# Nanobody variants against a DUF2726 domain-containing protein

The target is a DUF2726 domain-containing protein from Enterobacterales.

Target sequence: MNIKERSLLSEDESEIYCNLNRLMPEGVVVFVKVKLSEFLTPIAEYGTELFYQDFLELNNLTAPFLLFDVKNRKVEKVITFHNDSKKQTTGELRKILEICQIPLIEVGSIAELYTLTLFENKED

Starting nanobody, numbered sequentially along the chain: QLQLVESGGGLVQAGGSLRLSCTASGSARDMGWFRQGPGKEREFVAVIYLDDGKTYYVDSVKGRFTISRDNAKNTLYLQMNSLKSEDTAVYYCAAKGPGSREPFGYWGKGTRVTVSS

Here is the predicted structure of the unmutated complex.
Amino acid sequence: MNIKERSLLSEDESEIYCNLNRLMPEGVVVFVKVKLSEFLTPIAEYGTELFYQDFLELNNLTAPFLLFDVKNRKVEKVITFHNDSKKQTTGELRKILEICQIPLIEVGSIAELYTLTLFENKED
Amino acid sequence: QLQLVESGGGLVQAGGSLRLSCTASGSARDMGWFRQGPGKEREFVAVIYLDDGKTYYVDSVKGRFTISRDNAKNTLYLQMNSLKSEDTAVYYCAAKGPGSREPFGYWGKGTRVTVSS
């Protein structure tokens, strides 16, 4: 097998992660680059063609920043940053996350993160 | 309960300097500055983190503004140099309180900064 290591995060992505991590409330962690198949599953029966078709779609999409409530073991929301090379992926990502009622928040800059109300709207 | 009181705003010519202060009346965690210009939405300016003193600035003020904190006086500062007309805004002090789920749950009433040409 001929493989080599590459950086998980770019410099820009690392800066985003560090700022986002500081903004998390107690009990919420940031996971990066989580494939949708890690937390979503097809409704179709395992082993069927429909299952594998839906699984492939889930496995081809990645949540760039996933906010996870550790205590409740629940995906709270997904954060994406605006990026021209990923516009098509963002649209498909939004459609699939809406099926499971997982909020997708698209931000244009790190400064915008500091103005968002990420967690105030629920039972706190 | 945490209360934040800003001061130091005023009228200044472009290229000039101002220093804003914000005194906290209680236990404050991370603190920051936000601003709202005429007809604009409130925007982030700078933050300083309590645990390690690291800072982050919006790109438009990098190199011109310096956020700092005096823990003994429980006071946050914003040194604003090389001021431009686009810096005209009401500046708000904000802080994270203990146990708060919100990153900035406590806000001052603001101090007005006007930069004239």

Every structure here is modeled, and every binding outcome is a prediction drawn from those models, not a measurement.

1. Y49L and Y56W replace two binder tyrosines. Tyr49 lies against target Arg22 and Tyr114, hydrogen-bonding to the latter, while Tyr56 touches target Asn19, Ile110 and Tyr114. The variant scores far below the starting design, which remains the reference, the best design so far. No reliable pose emerges; the lost hydroxyl or tryptophan's bulk could be responsible.

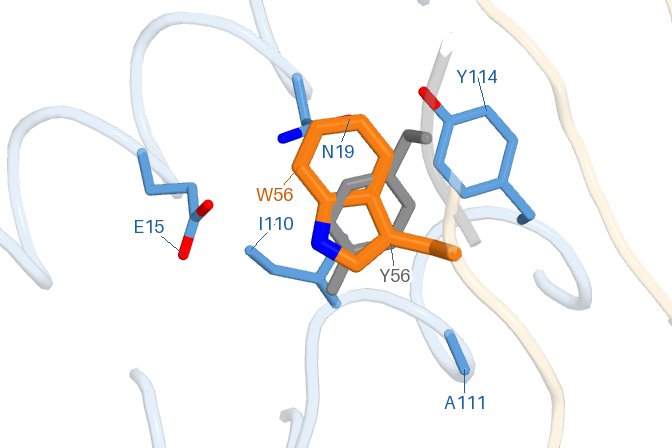
Y56W beside target Asn19, Ile110 and Tyr114, with the old side chain gray, the new one orange and target residues blue. Throughout, dashed lines are the polar contacts of just the one model drawn; only those that persist from model to model count as bonds in the text.

2. V47E, Y49W and R101I alter binder Val47, which touches target Tyr114, along with Tyr49 and Arg101, which rests on target Pro25 and Phe119. Together they are predicted to impair binding severely. The binder cannot be placed with confidence. Burying a carboxylate against the target's aromatic ring is one plausible cost.

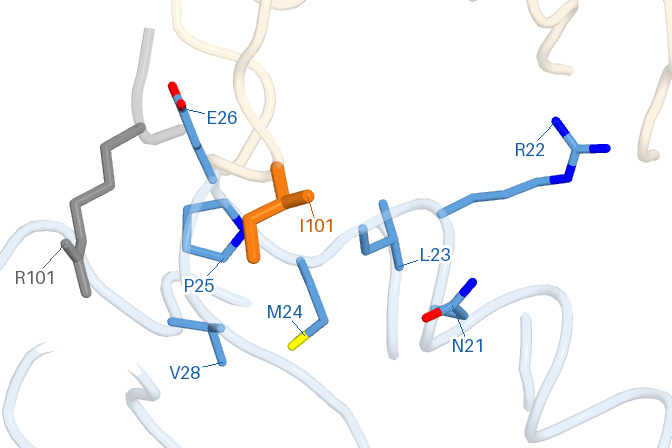
R101I, laid onto the earlier pose, near target Met24, Pro25 and Glu26.

3. D30Y replaces an aspartate with no steady target contact, and K54S a lysine close to target Arg22. The pair is predicted to improve binding and becomes the reference. Binder Tyr30 meets target Leu23, and Ser54 hydrogen-bonds to target Arg22. Binder Arg29 also gains bonds to the target backbone, and Pro103 reaches target Leu118. Added nonpolar contact and relief of charge repulsion may both contribute.

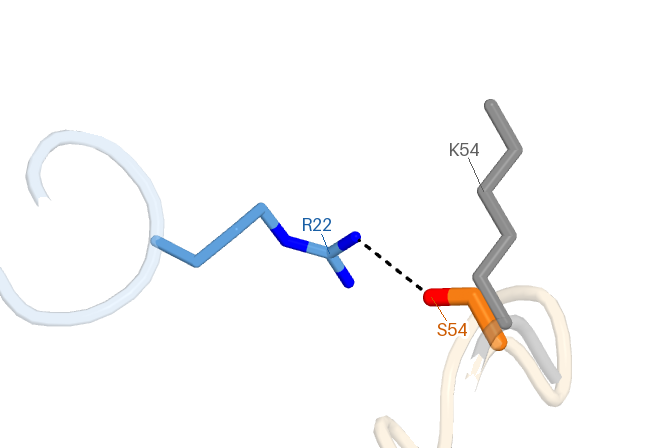
K54S beside target Arg22.

4. G99S and S100T change binder Gly99, which has no consistent partner, and Ser100, which hydrogen-bonds to target Asn121. The variant scores level with the reference and is not kept. Neither new residue holds a contact, suggesting that this bond is dispensable here.

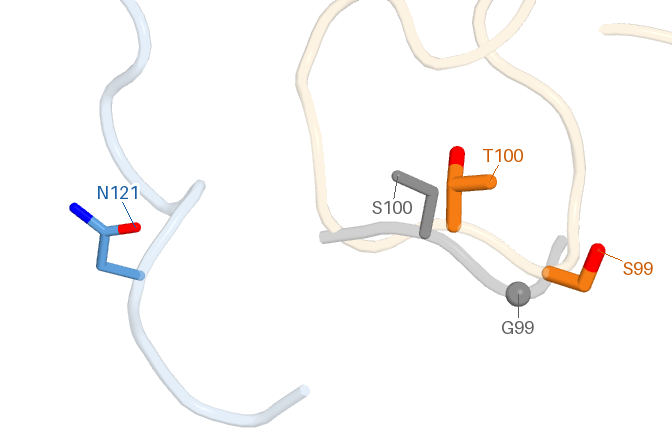
S100T and G99S near target Asn121.

5. D52T, R101K and P103I come together. Binder Asp52 forms a salt bridge with target Arg22, Arg101 touches target Pro25 and Phe119 and pairs with Glu76, and Pro103 contacts target Leu23 and Leu118. The combination is expected to hurt. Thr52 makes only a hydrogen bond to Arg22 and Lys101 retains only Phe119, although Ile103 adds target Tyr114 and Leu116. The lost charge pairs may outweigh the extra packing.

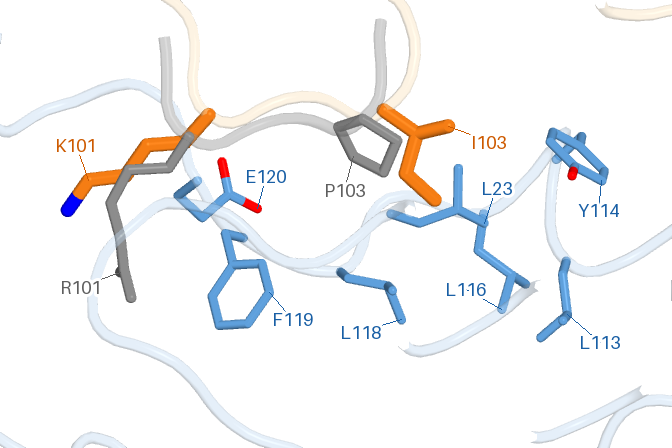
R101K and P103I among target Leu23, Tyr114, Leu116, Leu118 and Phe119.

6. D52W and E102H remove two binder carboxylates, the first paired with target Arg22, the second hydrogen-bonded to the backbone of target Phe119 and Glu120. This scores far below the reference, with no dependable pose. Trading a salt bridge for a bulky ring is a possible cause.

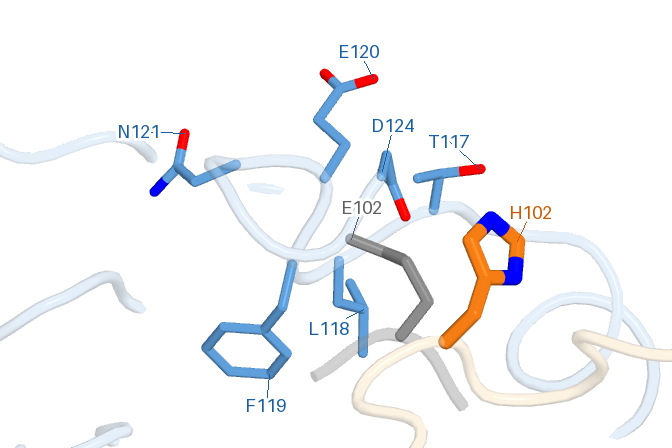
E102H near target Phe119, Glu120 and Asn121.

7. Y49L is paired with Y56E. In the reference, binder Tyr49 lies against target Arg22 and bonds to Tyr114, while binder Tyr56 touches target Ile110. The changes are expected to hurt badly, and the pose is uncertain. Leucine cannot supply the hydrogen bond, and glutamate probably suits a nonpolar neighbor poorly.

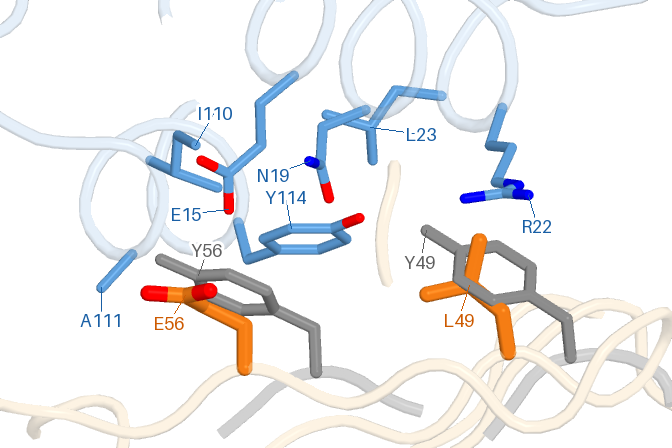
Y56E and Y49L near target Glu15, Arg22, Ile110 and Tyr114.

8. Y49N shortens the binder side chain that spans target Arg22 and Tyr114, and E102R reverses the charge facing the target backbone. The variant scores below the reference. The pose shifts: Asn49 only grazes Arg22, Arg102 meets target Asn121 and Glu123, and binder Asp51 and Asp52 lose their salt bridges to Arg22. New contacts elsewhere apparently do not compensate.

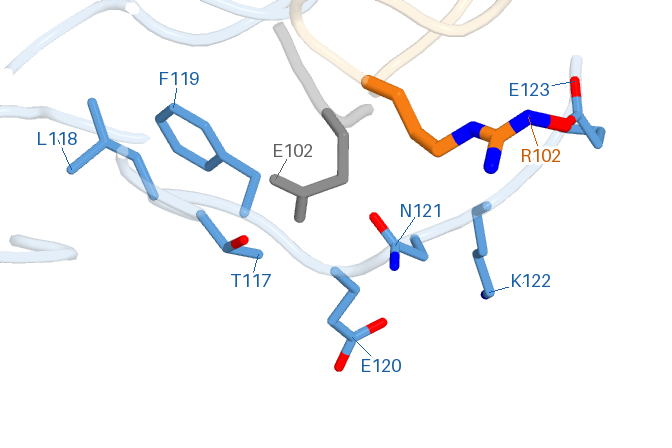
E102R beside target Asn121, Lys122 and Glu123.

9. R101F, E102W and P103Y put aromatics into a binder loop that touches target Leu23, Pro25, Glu76 and Leu118 through Glu120. Predicted binding falls steeply. Phe101 skims target Leu23 and Pro25, Trp102 lies against target Leu23, Met24, Leu113 and Thr117, and Tyr103 also meets Thr117. The rings may be too large to preserve the loop's fit.

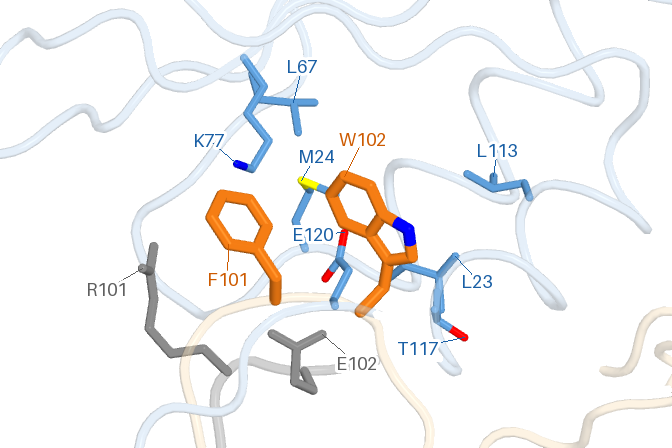
E102W and R101F among target Leu23, Met24, Leu113 and Thr117.

10. R29Y, Y49L and E102R each replace a hydrogen-bonding binder residue: Arg29 bonds to the backbone of target Arg22 and Met24, Tyr49 to target Tyr114, and Glu102 to the backbone of target Phe119 and Glu120. The result scores far below the reference. In a shifted pose, Tyr29 has no steady partner, Leu49 still touches Arg22, and Arg102 brushes target Asn121. Binder Tyr30 and Phe34 lose their packing. Every variant lacking Tyr49 fares poorly, suggesting an anchoring role, though none changes it alone.

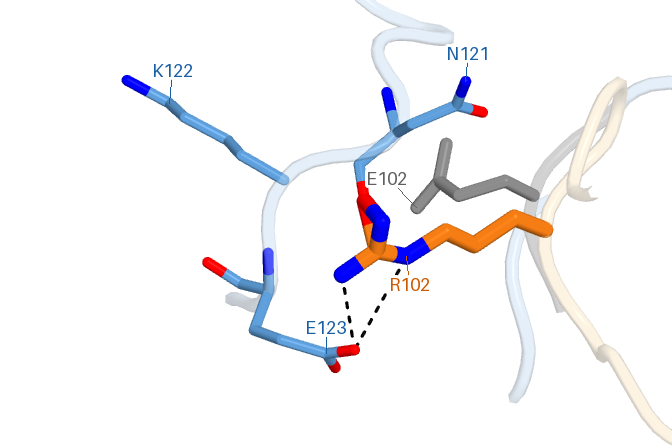
E102R near target Asn121, Lys122 and Glu123, with the old binder laid onto the new pose.

11. R29F and S100Y replace the binder residues bonded to the target's Arg22 and Met24 backbone and to its Asn121. Predicted binding is essentially unchanged, so the reference stands. Phe29 makes no lasting contact, while Tyr100 leans on Asn121. Either the lost bonds matter little or new packing offsets them.

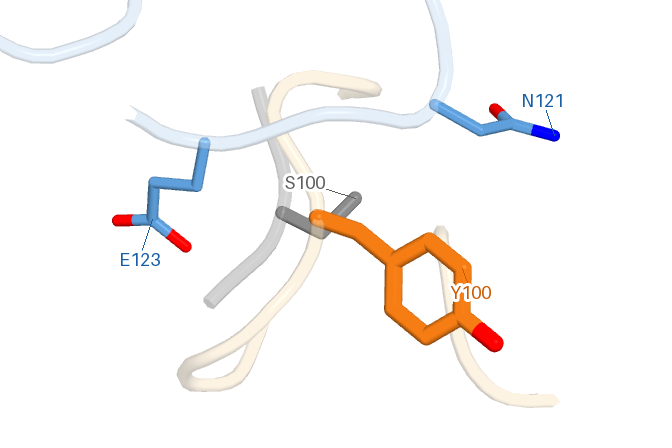
S100Y beside target Asn121 and Glu123.

12. R29K keeps the charge of the binder's backbone-bonding arginine, and L50V trims a residue with no steady target contact. The variant scores about the same and is set aside. Lys29 just reaches target Met24 and Val50 finds no partner, again suggesting that the arginine's bonds contribute little.

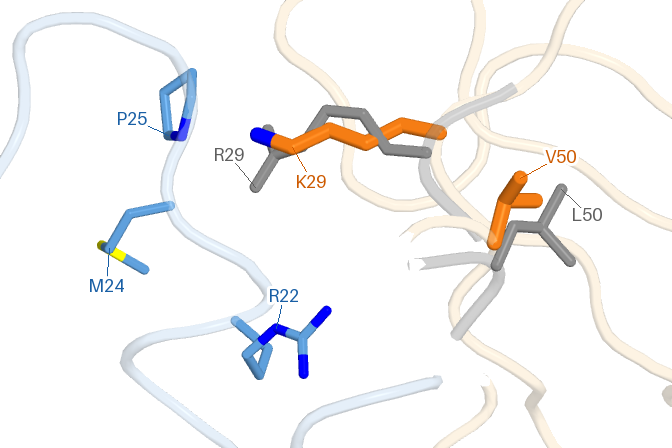
R29K and L50V with target Arg22, Met24 and Pro25.

13. R101L and E102Y neutralize binder Arg101, which contacts target Pro25, Glu76 and Phe119, and Glu102, which bonds to the target backbone. They are predicted to impair binding. Leu101 now touches target Asn121, and Tyr102 target Thr117 and Glu120. These contacts probably replace the old packing and polar bonds poorly.

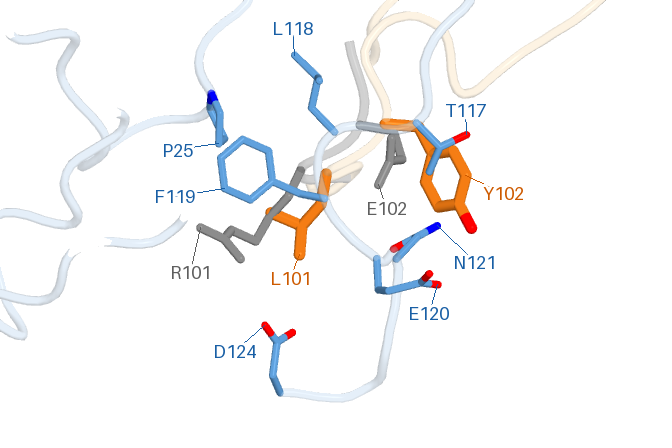
R101L and E102Y near target Pro25, Thr117, Glu120 and Asn121.

14. Y56M, E102L and P103L alter the binder's contacts with target Ile110, the Phe119 and Glu120 backbone, and Leu23 and Leu118, respectively. The variant scores above the reference and replaces it. Met56 touches target Ile110 and Tyr114, Leu102 only brushes the target loop, and Leu103 keeps both leucine partners. Binder Arg101 trades target Pro25 for Lys122. Leucine at 103 may fit the nonpolar patch better, but no change is isolated.

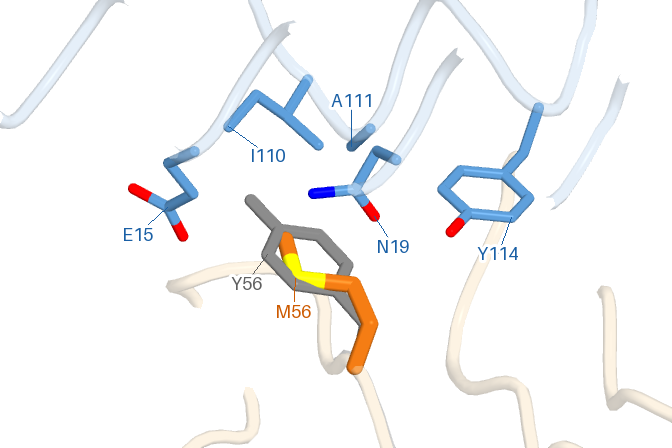
Y56M beside target Asn19, Ile110 and Tyr114.

15. R29V and S100L put aliphatic side chains where the binder bonds to the backbone of target Arg22 and Met24 and to target Asn121. They are expected to hurt greatly. Val29 has no steady contact, Leu100 grazes target Pro25 and Asn121, and binder Arg101 loses its packing against target Lys122. The contacts do not explain so large a drop, since earlier variants shed the same hydrogen bonds at no evident cost.

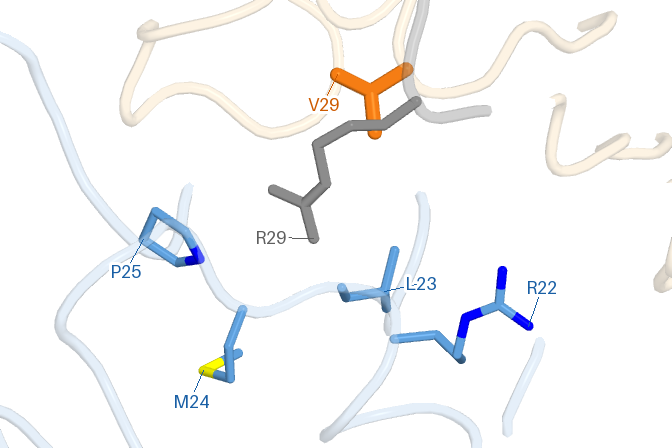
R29V near target Arg22, Met24 and Pro25.

16. D52E, M56N and R101K change binder Asp52, paired with target Arg22; Met56, against target Ile110 and Tyr114; and Arg101, against target Phe119 and Lys122, with a backbone hydrogen bond to Asn121. The set is predicted to impair binding sharply and yields no trustworthy pose. Charges are conserved, so side-chain shape or lost nonpolar surface at 56 may be the cause.

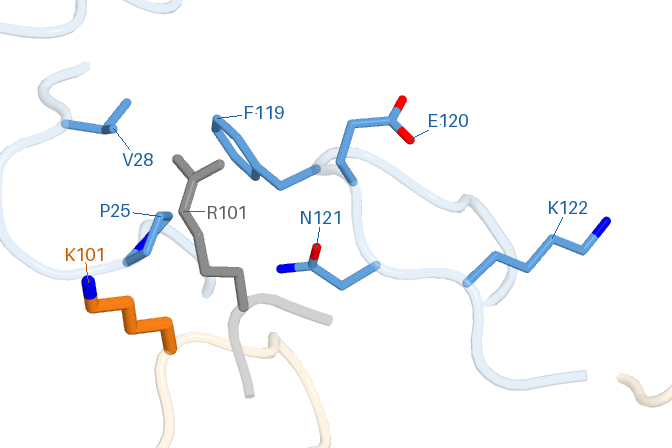
R101K near target Phe119, Asn121 and Lys122.

17. R29F replaces the binder arginine bonded to the target backbone, and M56Y restores tyrosine where methionine touches target Ile110 and Tyr114. The pair is expected to help and is carried forward. Phe29 has no steady contact, whereas Tyr56 keeps both partners and adds target Glu15 and Asn19. The ring's broader coverage is a plausible reason, though Phe29 could contribute indirectly.

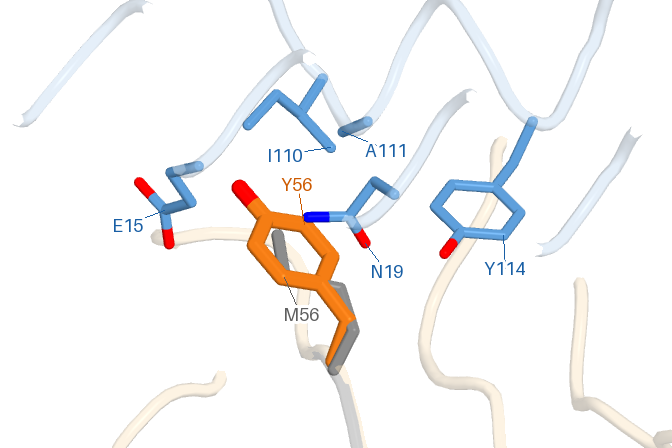
M56Y among target Glu15, Asn19, Ile110 and Tyr114.

Variant 17 is the best overall. It differs from the start by R29F, D30Y, K54S, E102L and P103L, scores far above it, and has a confidently modeled interface.

Final sequence: QLQLVESGGGLVQAGGSLRLSCTASGSAFYMGWFRQGPGKEREFVAVIYLDDGSTYYVDSVKGRFTISRDNAKNTLYLQMNSLKSEDTAVYYCAAKGPGSRLLFGYWGKGTRVTVSS

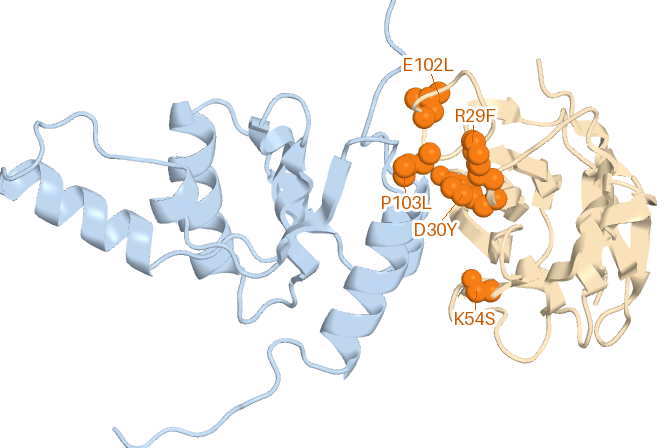
The final complex, with the target pale blue, the binder pale orange and side chains that differ from the start as orange spheres.

The predictions favor a binder organized around target Tyr114 and Arg22. Binder Phe34, Phe44, Val47, Tyr56 and Phe104 surround Tyr114 with aromatic and aliphatic surface, Val58 covers target Ala111, and Tyr49 links Tyr114 to Arg22. That arginine is best met by acidic or small polar residues, here binder Asp51, Asp52 and Ser54. Target Leu23 takes nonpolar contact from binder Tyr30 and Leu103, the latter also reaching target Leu118, and arginine remains the favored residue at binder position 101, against target Phe119.

Hydrogen bonds from binder positions 29, 100 and 102 appear optional, though not every replacement is tolerated. The predictions disfavor replacing binder Tyr49, Asp52 or Arg101, placing tryptophan, glutamate or asparagine at 56, filling 101 through 103 with aromatics, and combining Val29 with Leu100. Each of these preferences is inferred from changes made in combination.